# Side-chain swaps in a minibinder against Brassica BnaC03g15900D

The target is the Brassica protein BnaC03g15900D, possibly just one domain of it: MADEATRTAFLEIQASMIDLTGKLKQVQTQMRNKEGDRKRAYLTLEELRPLPEDTNTYKSIGRTFLLEPKSVLEAEQEQKFKDSEATIASLQTSKENLEKKIAEVENSLKELLQQEPGIARQIMSMSM

The starting design is a 68-residue minibinder: SSDDELLIEVALVLILFLLGPIPPKKAARKIKKLLKKLSPENKKKVRKVFRKLAGDDEEAVEIVESED

The site is largely helical and hydrophobic. It includes an early stretch of the target around Phe10, Gln14 and Met17, a later one from Glu106 to Gln114, and the C-terminal region around Ala120, Ile123, Met124, Met126 and Ser127. The binder's first helix runs across all of these, the loop after it reaches Met17, and its third helix lies against the C-terminal region.

All structures and binding effects described here come from computation, not from measurement. Each mutant is built on and compared with the current lead, meaning the best design up to that point, which is initially the starting design.

## The first helix and its hydrophobic face

Relative to the current lead, A11L is predicted to bind far worse. The binder's Ala11 sits in the first helix against the target's Ala120, and with leucine there the complex can no longer be modelled reliably. Two alanines facing each other suggest a close approach of the backbones, with little room for a longer side chain. The swap is dropped.

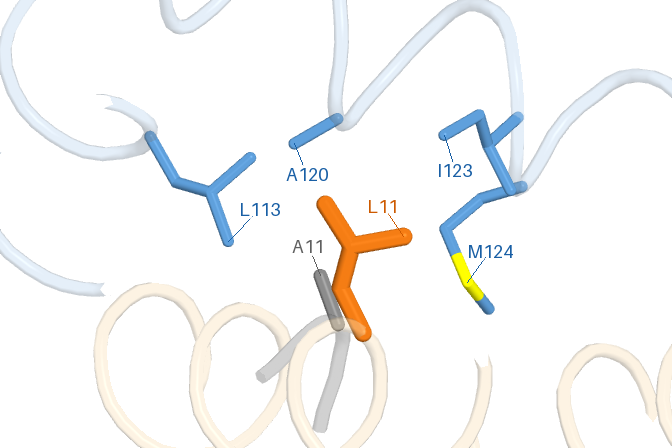
A11L near the target's Leu113, Ala120, Ile123 and Met124, with the old side chain in gray, the new one in orange and target residues in blue. Here and below, any dashes link polar atoms that lie close in one sampled model; a bond that most other predictions lack is treated as absent in the text.

For predicted binding, E9V together with I15L is highly detrimental. In the current lead, Glu9 forms a salt bridge with the target's Lys110, while Ile15 nestles among the target's Phe10, Leu109, Leu113 and Ile123. Valine cannot pair with a charge, and leucine branches at a different carbon from isoleucine. The mutant has no dependable binding mode, and either swap could be responsible, so neither is kept.

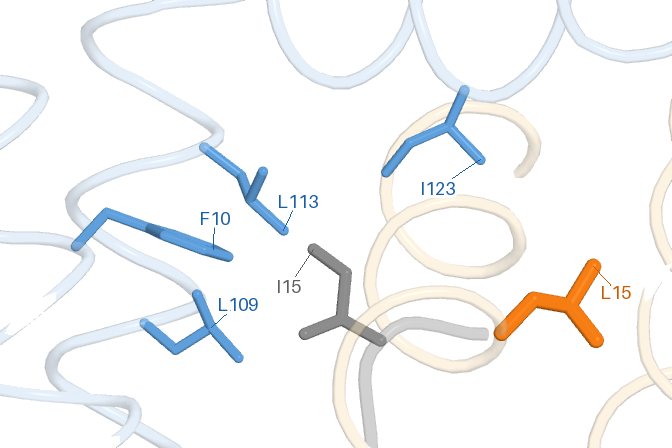
I15L, with the mutant overlaid on the earlier design's pose, beside the target's Phe10, Leu109, Leu113 and Ile123.

Computed affinity falls sharply following E5G and I15T, which are also set aside. The binder's Glu5 has no consistent target contact at this stage, but glycine could loosen the start of the helix. Threonine at 15 keeps isoleucine's branching while shrinking the side chain and putting a hydroxyl into hydrophobic surroundings. Both explanations are plausible, and the placement of this mutant is too uncertain to separate them.

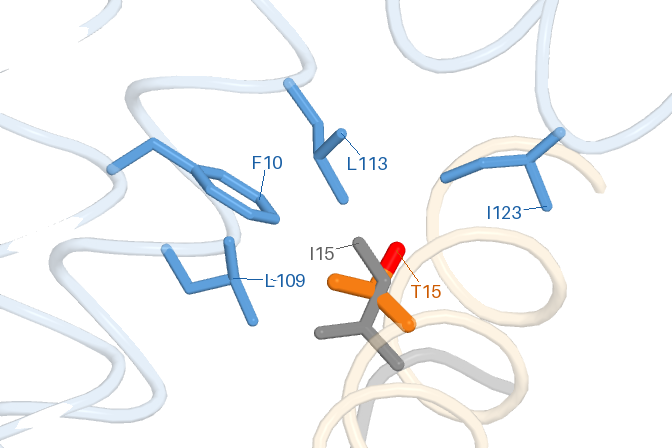
I15T among the target's Phe10, Leu109, Leu113 and Ile123.

With E9V and L53F in place, the binder is expected to hold the target much more loosely, and no convincing complex emerges. Leu53, in the third helix, only grazes the target's Met126, and phenylalanine adds bulk there. This pair again removes the charge opposite the target's Lys110. That shared loss casts suspicion on E9V without isolating it, and the current lead stands.

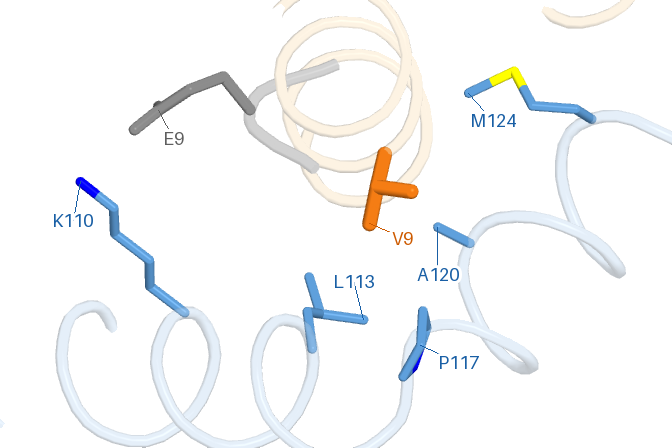
E9V, with the mutant superimposed on the earlier design's pose, shown with the target's Lys110, Leu113, Pro117, Ala120 and Met124.

The A11F mutant's affinity is estimated to be far lower than that of the current lead. As with leucine, replacing the methyl group that meets the target's Ala120 leaves the binder without a well-defined position. Since an aliphatic and an aromatic side chain both fare so badly, size is the likely problem. Ala11 stays.

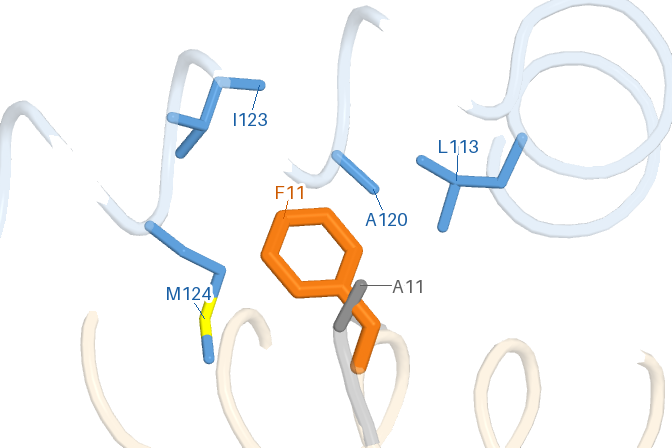
A11F alongside the target's Leu113, Ala120, Ile123 and Met124.

L14P leaves predicted affinity greatly diminished and is rejected. The binder's Leu14 makes only glancing contact with the target's Ile123 and Met124, yet the mutant cannot be placed with confidence. Proline lacks a backbone amide hydrogen and tends to kink a helix, so it probably distorts the segment that presents Ala11 and Ile15.

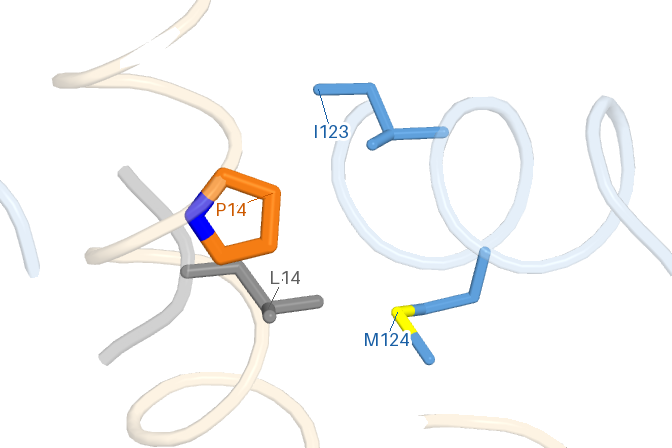
L14P next to the target's Ile123 and Met124.

## The loop and the Lys110 side

P21A is predicted to bind better than the current lead. Residue 21 lies in the loop after the binder's first helix and rests against the target's Met17, whether it is proline or alanine. The contacts therefore do not explain the gain, though a less constrained backbone may let the loop settle more comfortably. This mutant becomes the current lead.

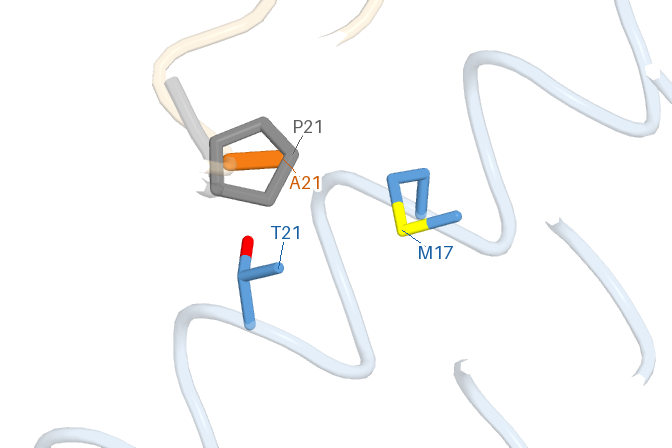
P21A near the target's Met17 and Thr21.

For binding to the target, L12F is predicted to be neutral. Leu12, in the first helix, lies against the target's Leu109, Lys110 and Leu113. Phenylalanine keeps those partners and also reaches Glu106. This position appears to have room for a ring but gains nothing evident from it, so leucine is retained.

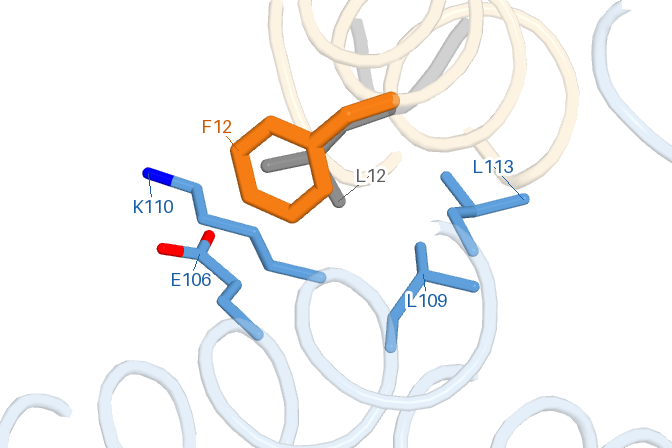
L12F with the target's Glu106, Leu109, Lys110 and Leu113.

## The third helix and the flanks of the site

Modelled affinity decreases steeply following E9W and V49Q. The binder's Trp9 leans on the target's Lys110 but cannot replace the salt bridge. In the third helix, Val49 touches the target's Met124 and Ser127, whereas Gln49 keeps Met124 and hydrogen-bonds to the backbone of Ile123 and Met126. The binder also loses the contacts of Val10 with Met124 and Lys48 with Ser127. The new hydrogen bonds apparently do not make up for what is lost, although the blame cannot be divided between the swaps. Both are discarded.

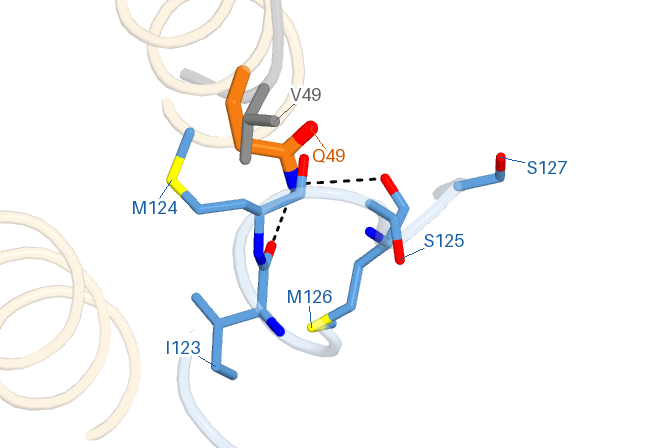
V49Q beside the target's Ile123, Met124, Ser125, Met126 and Ser127.

Once K48S is made, the binder is expected to bind about as before. Lys48, in the third helix, lies along the target's Ser127, which the shorter serine only brushes. That contact seems to contribute little, and the current lead keeps its lysine.

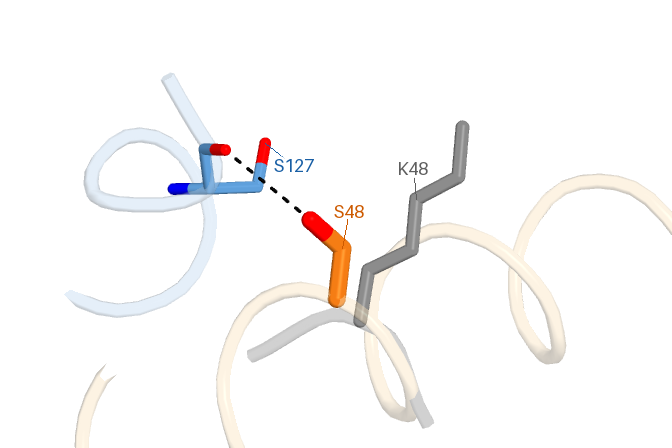
K48S opposite the target's Ser127.

The E9D mutant's affinity is estimated to be close to that of the current lead. Aspartate is a carbon shorter than glutamate but still forms the salt bridge with the target's Lys110. Together with the poor predictions for the pairs containing Val9 or Trp9, this suggests that charge matters more here than length. Glu9 remains.

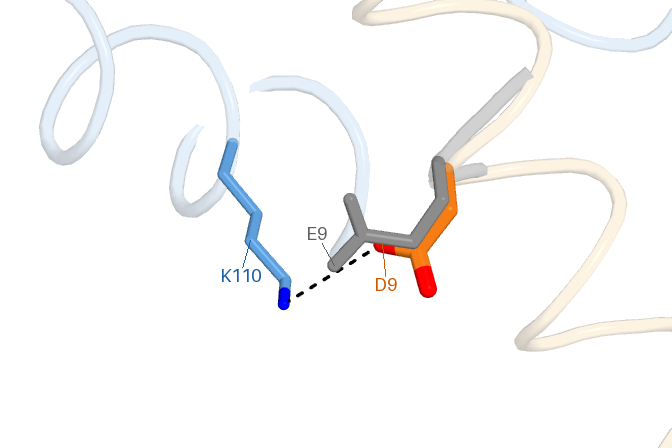
E9D facing the target's Lys110.

Predicted affinity is severely diminished by A21K with K45V, and the pair is not kept. In the loop, a long, charged side chain replaces the methyl group against the target's Met17. In the third helix, valine replaces a lysine that just reaches the target's Ser127. Lysine may be awkward beside Met17, but there is no trustworthy model of this complex and neither swap is tested alone.

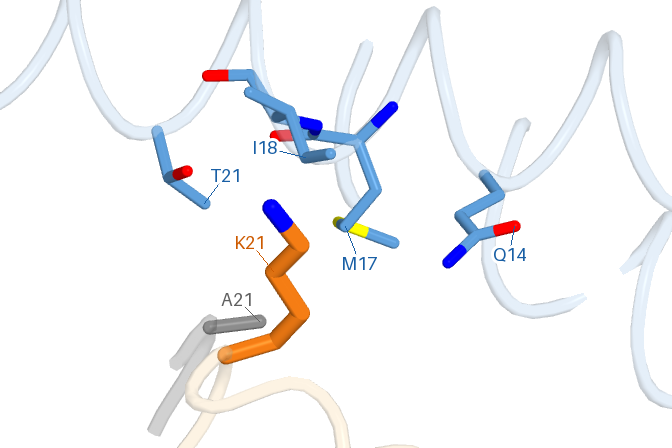
A21K near the target's Gln14, Met17, Ile18 and Thr21.

Relative to the current lead, F17Y with K45I is predicted to bind better. The binder's residue 17, in the first helix, has no lasting target contact as either phenylalanine or tyrosine. Ile45 rests on the target's Met124 and Ser127, where lysine only skimmed Ser127. The binder's Leu7 also gains contact with Met124, and its Val49 and Lys52 now press against Met126. Better hydrophobic cover for these methionines is a reasonable explanation, but an indirect contribution from Tyr17 cannot be excluded. Both swaps pass into the current lead.

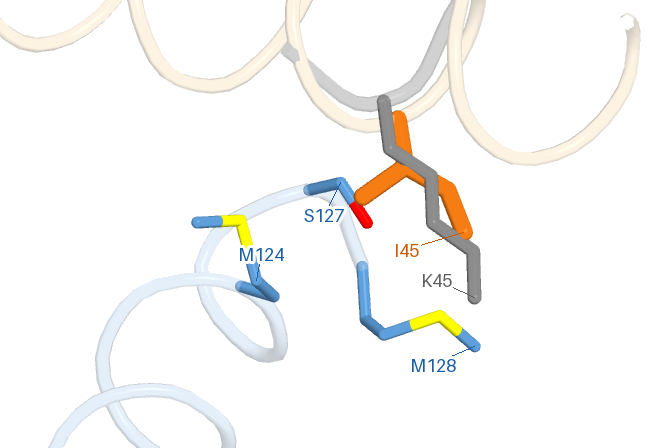
K45I with the target's Met124, Ser127 and Met128.

## The first helix from Gln114 to Met17

Tried on this updated background, L12F is again neutral for predicted binding. The ring adds the target's Glu106 to leucine's contacts with Leu109, Lys110 and Leu113. This time the binder also loses its hold on the target's Gln114, both a hydrogen bond that Glu5 makes in the current lead and a contact from Ile8. The changes may offset each other or may all be minor. Leu12 stays.

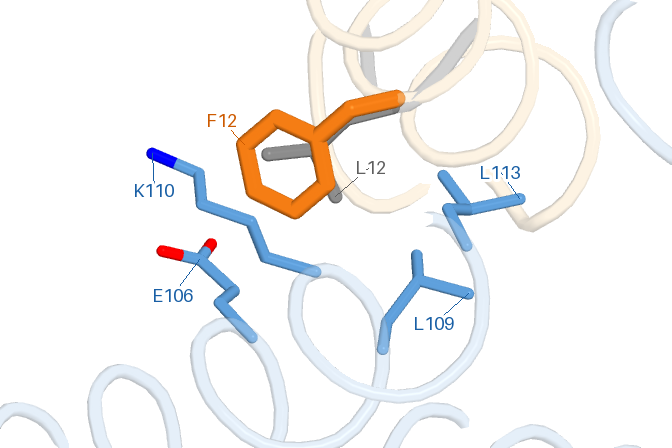
L12F against the target's Glu106, Leu109, Lys110 and Leu113.

Computed affinity is roughly maintained following E5R and I8Q, both near the start of the first helix. Arg5 gives up glutamate's hydrogen bond to the target's Gln114 and finds no stable partner. Ile8 sits against the target's Leu113 and Gln114, while Gln8 makes only light contact with those residues, Pro117 and Ala120. This end of the helix seems tolerant of polar side chains, but the pair offers no advantage and is not carried forward.

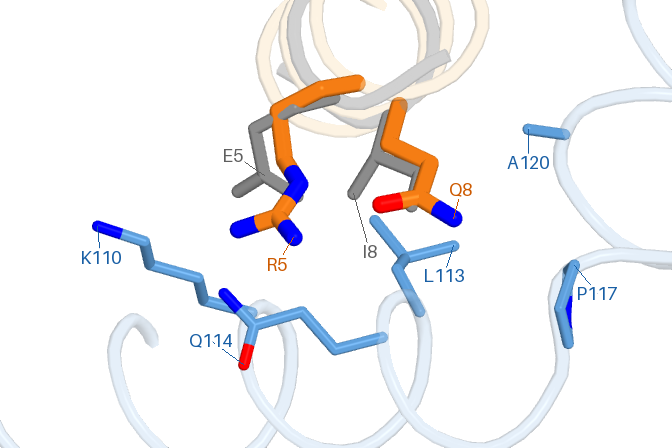
I8Q and E5R with the target's Lys110, Leu113, Gln114, Pro117 and Ala120.

With L19W, the binder is predicted to bind the target more tightly. Leu19, at the far end of the first helix, touches the target's Gln14 and Met17. Tryptophan keeps both and extends to Phe10, Ile13 and Leu109. The binder's Leu16 also gains contact with Met17, while Ile45 loses Ser127. The broad indole ring probably covers hydrophobic surface that leucine cannot reach. This mutant takes over as the current lead.

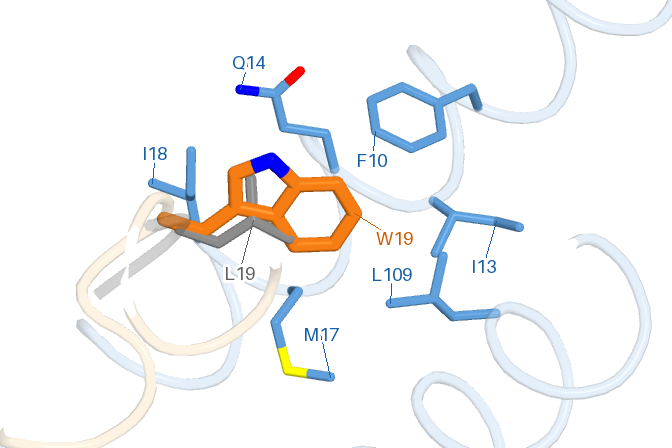
L19W among the target's Phe10, Ile13, Gln14, Met17, Ile18 and Leu109.

The W19P mutant's affinity is estimated to be far below that of the current lead. Proline abandons all of tryptophan's partners and meets the target's Ile18 instead. The binder's Ile15 picks up the target's Gln14, and Val49 loses Met126. The drop probably reflects the uncovered hydrophobic patch, perhaps worsened by a distorted helix end. Trp19 is kept.

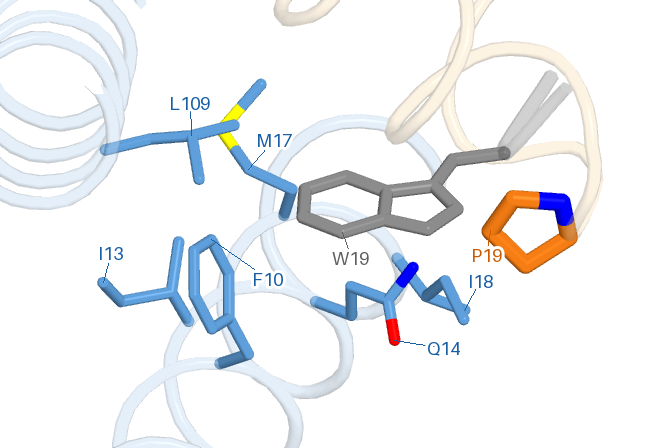
W19P with the target's Phe10, Ile13, Gln14, Met17, Ile18 and Leu109.

## The complex as a whole

The best design overall carries F17Y, L19W, P21A and K45I. It is predicted to bind far better than the starting design, and its interface is modelled with confidence.

Its sequence is: SSDDELLIEVALVLILYLWGAIPPKKAARKIKKLLKKLSPENKKIVRKVFRKLAGDDEEAVEIVESED

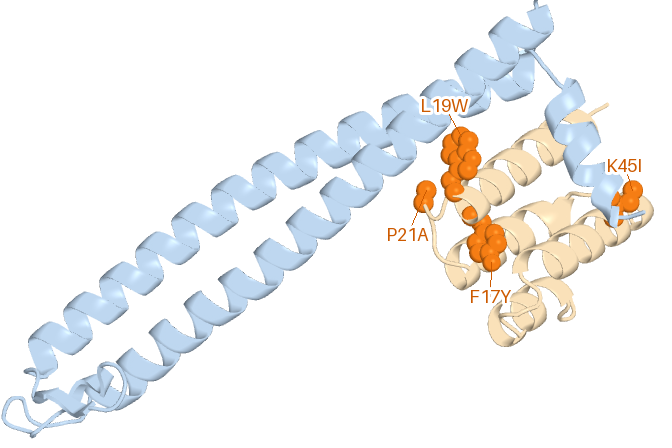
The whole final complex, with the target in pale blue, the binder in pale orange and the side chains that differ from the start as orange spheres.

## What this target wants from a binder

The predictions favor an unbroken first helix with a hydrophobic face matched to the space available. Binder position 11 should stay small opposite the target's Ala120, while position 19 benefits from tryptophan reaching across Phe10, Ile13, Gln14, Met17 and Leu109. Between them, position 12 accepts leucine or phenylalanine. Isoleucine is the safest choice at 15, although its alternatives appear only in paired swaps. Position 9 seems to want an acid, glutamate or aspartate, for the target's Lys110, and alanine is preferred to proline at loop position 21.

On the third helix, the models favor hydrophobic side chains against the target's Met124 and Met126, as Ile45 and Val49 provide, with the caveat that Ile45 arrives together with Tyr17. Binder positions 5, 8 and 48 look more forgiving.

The clearest predicted liabilities are bulk at position 11 and proline at 14 or 19. Removing the charge at 9, or introducing glutamine at 49 or lysine at 21, also warrants caution, though that evidence comes only from double mutants.